# Reading a minibinder interface on a Streptomyces enzyme

The target is a Streptomyces pyridoxal phosphate-dependent enzyme of the aminotransferase class I/II fold, possibly just one domain of it.

Target sequence: MAWEHLLQELLTADLTAELSKRRSALDERRQATLNALAVVPGVHVDADARGAFFVFADVSGTHGLRSGDRTISSAADFAELLLAQANVAVVPGSDFAAPDHVRISYTVSPDRLTEALERTGAFVAGLT

Starting binder, an 89-residue minibinder: SVVESVKEAVEKLEELVKSGEKISPPLLEAMHDYLALIEFLIGFYEEDAEEDDEEREEYESIVKDLKDLKEKAEDLIKEYKAVAAALNQ

Backbone model:
């Protein structure tokens, strides 16, 4: 709640106008992200839309699963292994008091976003 | 302009981080949100530069400026975390 006020104070009329111009693209990328994550076992995204540029995904369903010799025991482990093995960067939710979550940004181009989401799904599907 | 607005916002965030009076989890969240905003703008202006040969140099100049500001925002996040760690000690 308090951080939303700070973000609003940093938005100017120029930024607001530019974001309005791009709103359709933002909505499309957000929906593509939600659709892709909805079919990934062990990953859950709340229906509540937090932030205009990212999604919080609960990855606690992957805890205890293995990626090779490594066991996932935290969202930080998930983020580390996803980067190392799928070249997809997400932010561990510990920065946001959400230790079981990762923050997934959809700020990249649609082609890159599609590829990143496919790699994420494949990474999770490969967990044992 | 969009670049000037982003520059002003990054300067405000820098002031909050360096003052120490506002070190808090909400500030870190706002910095990450604003970083995501900058990344979003870069992506769109890069697409514009690819699609509009006549205005390409203008869009590429905007992207360069935003990438510099993105780097500053990333450094501020690192500085915030270092300060927060020191205060927790």

The target site combines a helical stretch from Trp3 to Arg29 with a neighboring surface that includes Phe53, Phe54, Phe96 and Arg103. The binder meets it mainly with helices 1 and 2. All structures and binding outcomes here are predictions from a modeled interface, not measurements. Mutations are always in the binder, and each trial is compared with the template, the best design so far.

## 1. F44N + D48Q

On helix 2, Phe44 lies against target Arg22, Ala25 and Arg29, while Asp48 forms a salt bridge with target Arg22. The model estimates that these mutations diminish binding. No reliable pose emerges, but losing both an aromatic surface and a charge pair could be responsible.

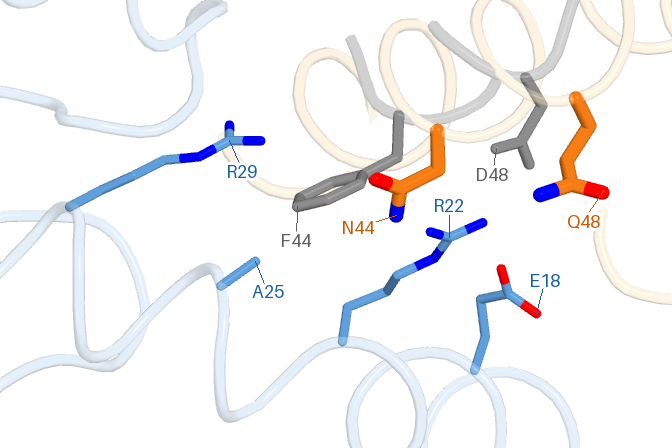
F44N + D48Q near target Glu18, Arg22, Ala25 and Arg29, with old side chains gray, new ones orange and target residues blue. Here and below, any dashes link polar atoms that lie close in one sampled model; a bond that most other predictions lack is treated as absent in the text.

## 2. E29R + D48G

Glu29, earlier in helix 2, touches target Phe96, and Asp48 pairs with target Arg22. Predicted affinity falls below the template's, and the pose is uncertain. Both mutations remove negative charge facing an arginine-bearing surface, and glycine may also weaken the helix.

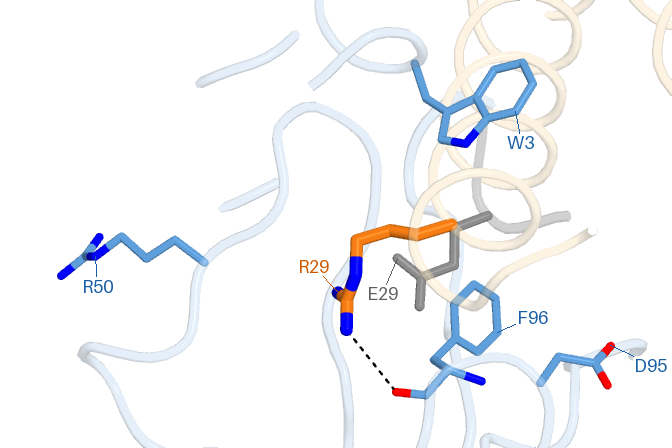
E29R with target Trp3, Arg50, Asp95 and Phe96.

## 3. S5N + E29F + F44Y

Ser5, on helix 1, hydrogen-bonds to target Thr12 and touches target Leu15. Glu29 meets target Phe96, and Phe44 lies by the target's Arg22 and Arg29. The variant is predicted to be a far looser binder. Without a dependable structure, the loss cannot be traced to any one mutation.

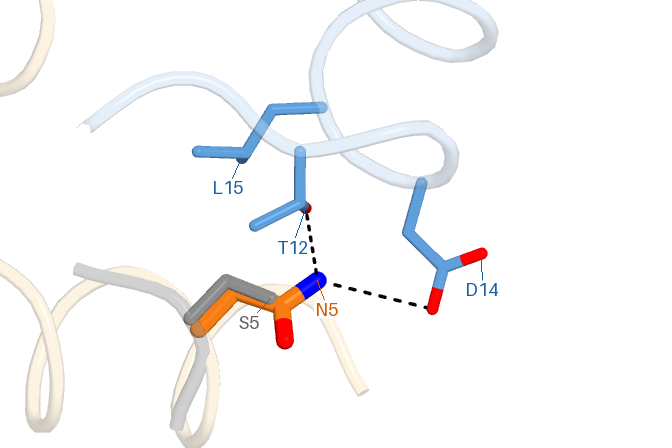
S5N with target Thr12, Asp14 and Leu15.

## 4. L37W + E39L

In mid-helix 2, Leu37 nestles against target Leu19 and Phe53, and Glu39 touches target Thr107. Set against the template, computed binding is inferior. The placement is unresolved, though tryptophan may be too bulky for the space leucine fills.

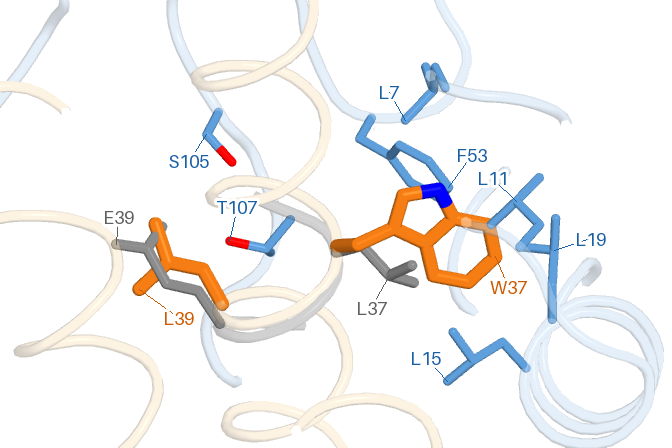
L37W + E39L with target Leu15, Leu19, Phe53 and Thr107.

## 5. L16V + F44Y + E47Y

Leu16, on helix 1, contacts target Leu6. Phe44 rests by target Arg22 and Arg29, and Glu47 forms a salt bridge with the latter. Following these mutations, the binder is expected to bind more weakly. No trustworthy pose results, but giving up another acid near the arginines is a plausible cost.

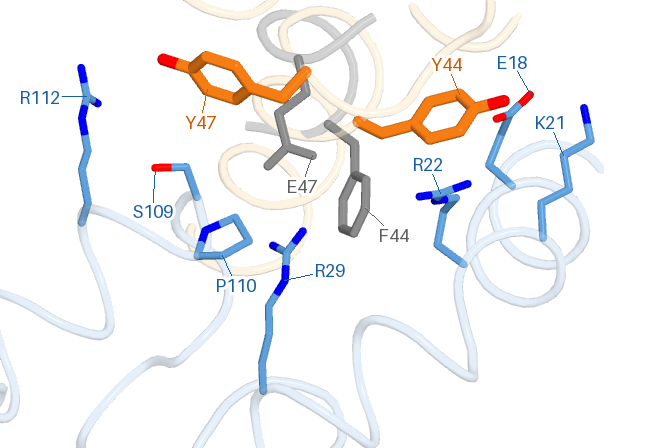
F44Y + E47Y with target Glu18, Arg22, Arg29 and Pro110.

## 6. L28I + L37E

Leu28, on helix 2, touches target Asp95, and Leu37 contacts target Leu19 and Phe53. Versus the template, this pair is predicted to bind worse. The geometry is unclear, but a carboxylate would be costly to bury between those nonpolar side chains. With trial 4, this suggests that position 37 prefers a medium-sized hydrophobe.

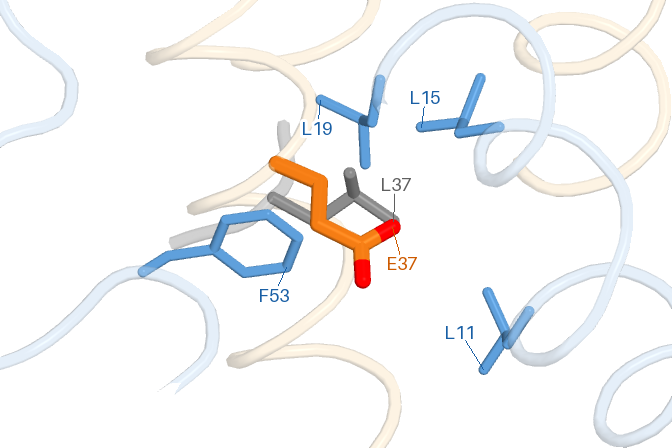
L37E with target Leu11, Leu15, Leu19 and Phe53.

## 7. L28A + F44V

Leu28 sits against target Asp95, and Phe44 spans target Arg22, Ala25 and Arg29. The model estimates essentially no change in binding, so the template stays. Ala28 touches target Phe96, Val44 keeps only target Arg22, and binder Phe40 now reaches target Arg29. The ring at position 44 appears dispensable, perhaps because its neighbor compensates.

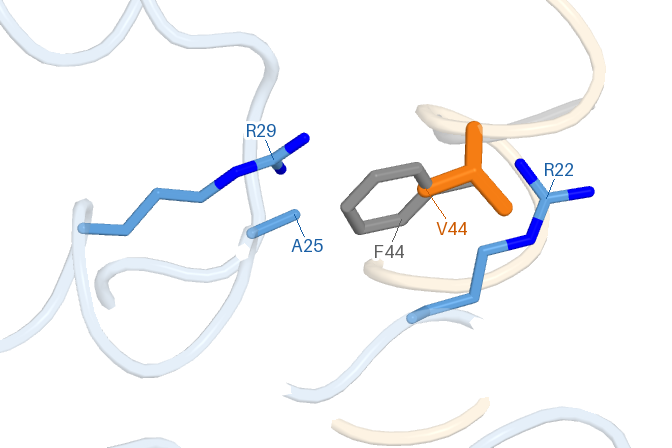
F44V with target Arg22, Ala25 and Arg29.

## 8. K12L + L16K + A30F

Lys12 contacts target Leu10, while Leu16 and helix 2's Ala30 both touch target Leu6. Predicted affinity is retained, and the template stands. Phe30 spreads across target Leu6, Leu7 and Leu10, but Leu12 only grazes the target and Lys16 makes no lasting contact. Gains and losses may cancel.

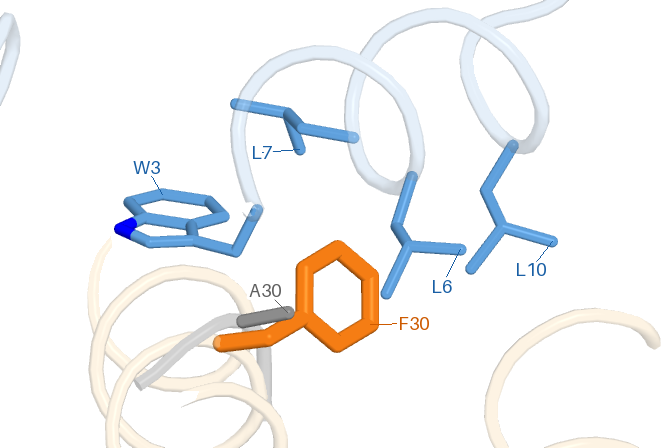
A30F with target Trp3, Leu6, Leu7 and Leu10.

## 9. V6T + A9G + E39R

On helix 1, Val6 brushes target Leu15 and Ala9 contacts target Leu10. Glu39 touches target Thr107. The result is modeled as about as tight a binder as the template, which is kept. Each new residue only skims the same partner, suggesting that the original side chains contribute little.

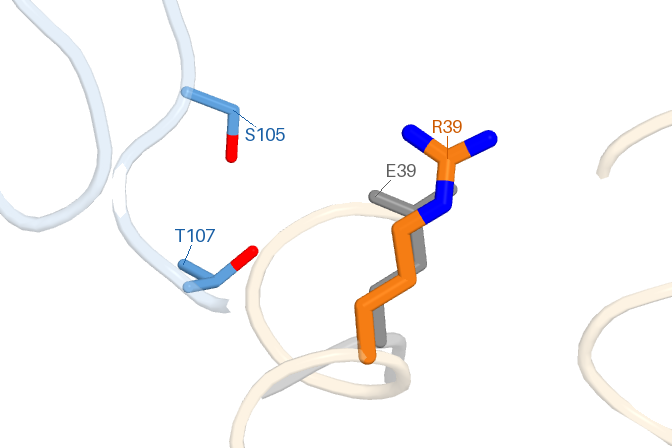
E39R with target Ser105 and Thr107.

## 10. L16M + F44E

Leu16 touches target Leu6, and Phe44 lies across target Arg22, Ala25 and Arg29. Computed binding is far superior, and this variant becomes the template.

Glu44 forms salt bridges with both arginines, while binder Glu47 gives up its bridge to target Arg29 and binder Phe40 gains contact there. Met16 only grazes target Leu7 and Glu9. Charge pairing is the likeliest explanation, since the asparagine, tyrosine and valine tried at position 44 cannot supply it, but Met16's share is not isolated.

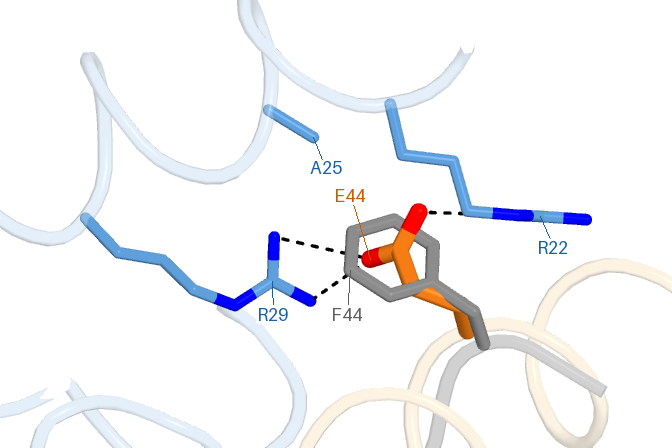
F44E with target Arg22, Ala25 and Arg29.

## 11. V6F + E47D

Val6 lightly touches target Leu15, and Glu47 now just brushes target Pro110. With these mutations, the design is expected to bind far more weakly. Neither new residue holds a steady contact, and binder Val2, Ser5 and Leu13 each lose one. The larger Phe6 may displace helix 1, though the contacts hardly explain so large a drop.

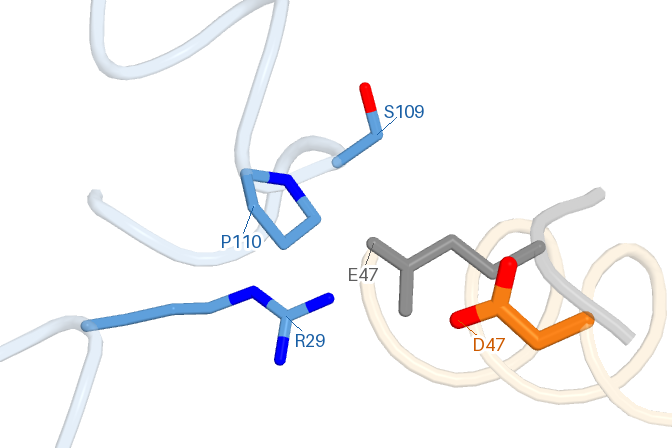
E47D with target Arg29, Ser109 and Pro110.

## 12. E29M + H32Y + E39T

Glu29 and His32 both touch target Phe96, His32 also makes a backbone hydrogen bond with target Arg103, and Glu39 grazes target Thr107. The trio is predicted to bind better and is carried forward.

Met29 reaches target Trp3, Phe54, Phe56, Phe96 and Arg103. Tyr32 keeps the hydrogen bond and lies against target Val91, Phe96 and Arg103, while Thr39 meets target Val108. Flexible, nonpolar methionine plausibly fits this aromatic pocket better than a charged residue or a rigid phenylalanine, though the three mutations share the credit.

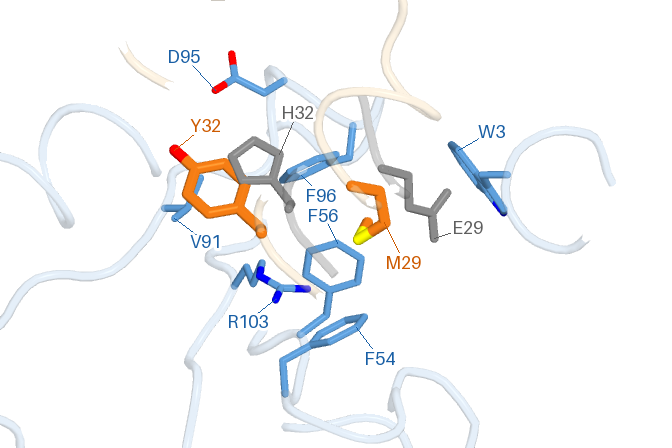
E29M + H32Y with target Trp3, Phe54, Phe56, Val91, Phe96 and Arg103.

## 13. S5G + V6A

Ser5 hydrogen-bonds to target Thr12, and both it and Val6 contact target Leu15. The model estimates that these mutations boost binding, making this the new template. Both smaller residues only brush the target. Binder Ala30 gains target Leu7, but binder Tyr34 loses hydrogen bonds to the backbone of target Leu10 and Leu11. Less bulk may help the helices settle, although the contacts do not account for the gain.

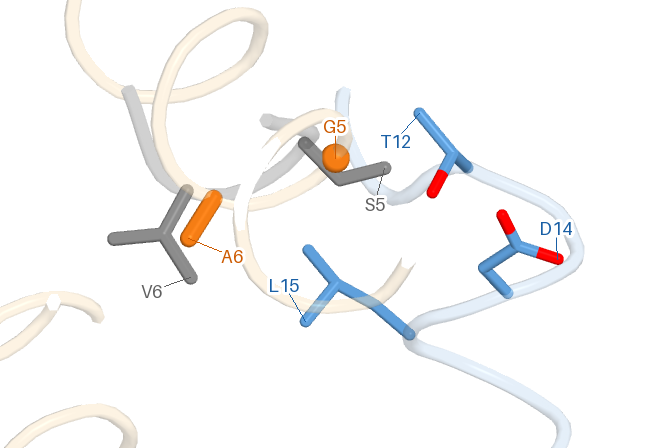
S5G + V6A with target Thr12, Asp14 and Leu15.

## 14. L27H + M29L

Leu27, on helix 2, rests on target Leu6, and Met29 fills the aromatic pocket. Predicted affinity is diminished. His27 makes only slight contact, and Leu29 keeps target Trp3, Phe54 and Phe96 but misses Phe56 and Arg103. Branched leucine probably lacks methionine's reach, and the more polar histidine may add to the loss.

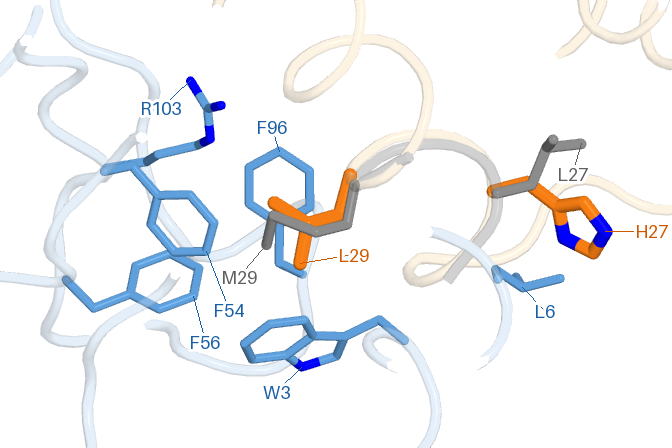
L27H + M29L with target Trp3, Leu6, Phe54, Phe56, Phe96 and Arg103.

## 15. A36S + F40L

In mid-helix 2, Ala36 sits against target Phe53 and Thr107, while Phe40 spans target Leu19, Arg22, Ala25, Leu26, Arg29 and Thr107. The variant is modeled as a looser binder. Ser36 adds hydrogen bonds to target Arg103 and Ser105, but Leu40 retains only target Thr107. The new polar contacts apparently cannot repay the loss of the ring's broad packing.

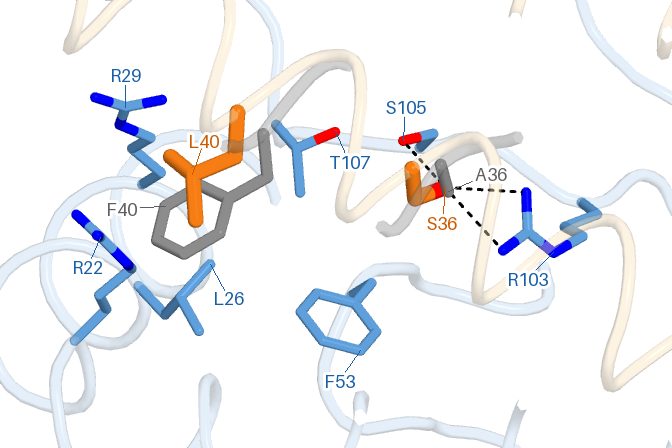
A36S + F40L with target Arg22, Leu26, Arg29, Phe53, Arg103, Ser105 and Thr107.

## 16. E8A + K18R + D68G

Glu8, on helix 1, grazes target Thr12. Binder Lys18 on the same helix and Asp68 on helix 3 have no stable partner on the target. Computed binding is practically indistinguishable, and the template is retained. None of the replacements engages the target steadily, consistent with positions outside the working interface.

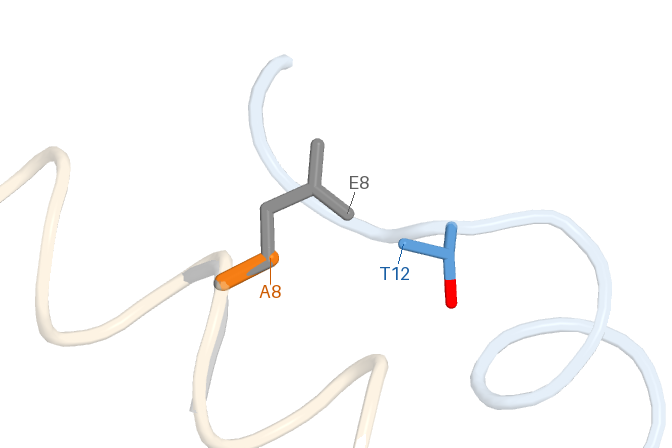
E8A with target Thr12.

## What this target wants

The best design comes from trial 13 and carries S5G + V6A + L16M + E29M + H32Y + E39T + F44E. Its interface is modeled with confidence, and it is predicted to bind far better than the start.

Final sequence: SVVEGAKEAVEKLEEMVKSGEKISPPLLMAMYDYLALITFLIGEYEEDAEEDDEEREEYESIVKDLKDLKEKAEDLIKEYKAVAAALNQ

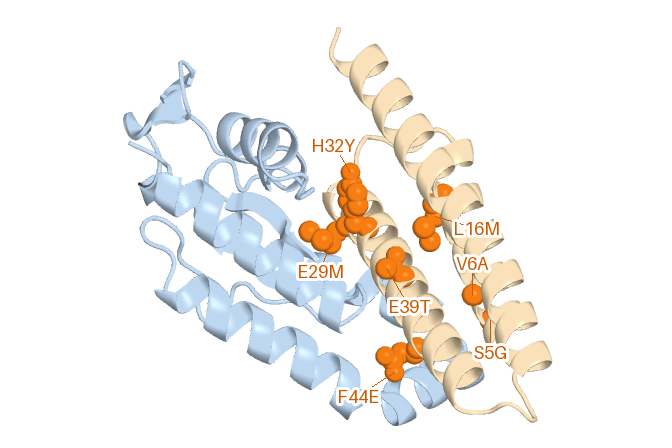
The whole final complex, with the target pale blue, the binder pale orange and side chains that differ from the start as orange spheres.

Helix 2 carries most of the interface, and the predictions favor matching its chemistry to each patch it crosses. They favor a long, flexible hydrophobe, methionine, at binder position 29 in the target's aromatic pocket, with tyrosine at 32 against target Val91 and Phe96. In the middle they favor leucine at 37 and phenylalanine at 40, and at the far end acids at 44 and 48 facing the target's Arg22 and Arg29. Binder Asp33 pairs with target Arg103 but was never varied. On helix 1, small residues are favored at 5 and 6, while Met16 lies against the target's leucines.

The predictions argue against bulk at binder position 6, a large ring or charge at 37, shrinking 40, and removing the acid at 48. Because every trial combines mutations, these preferences remain inferences about individual residues.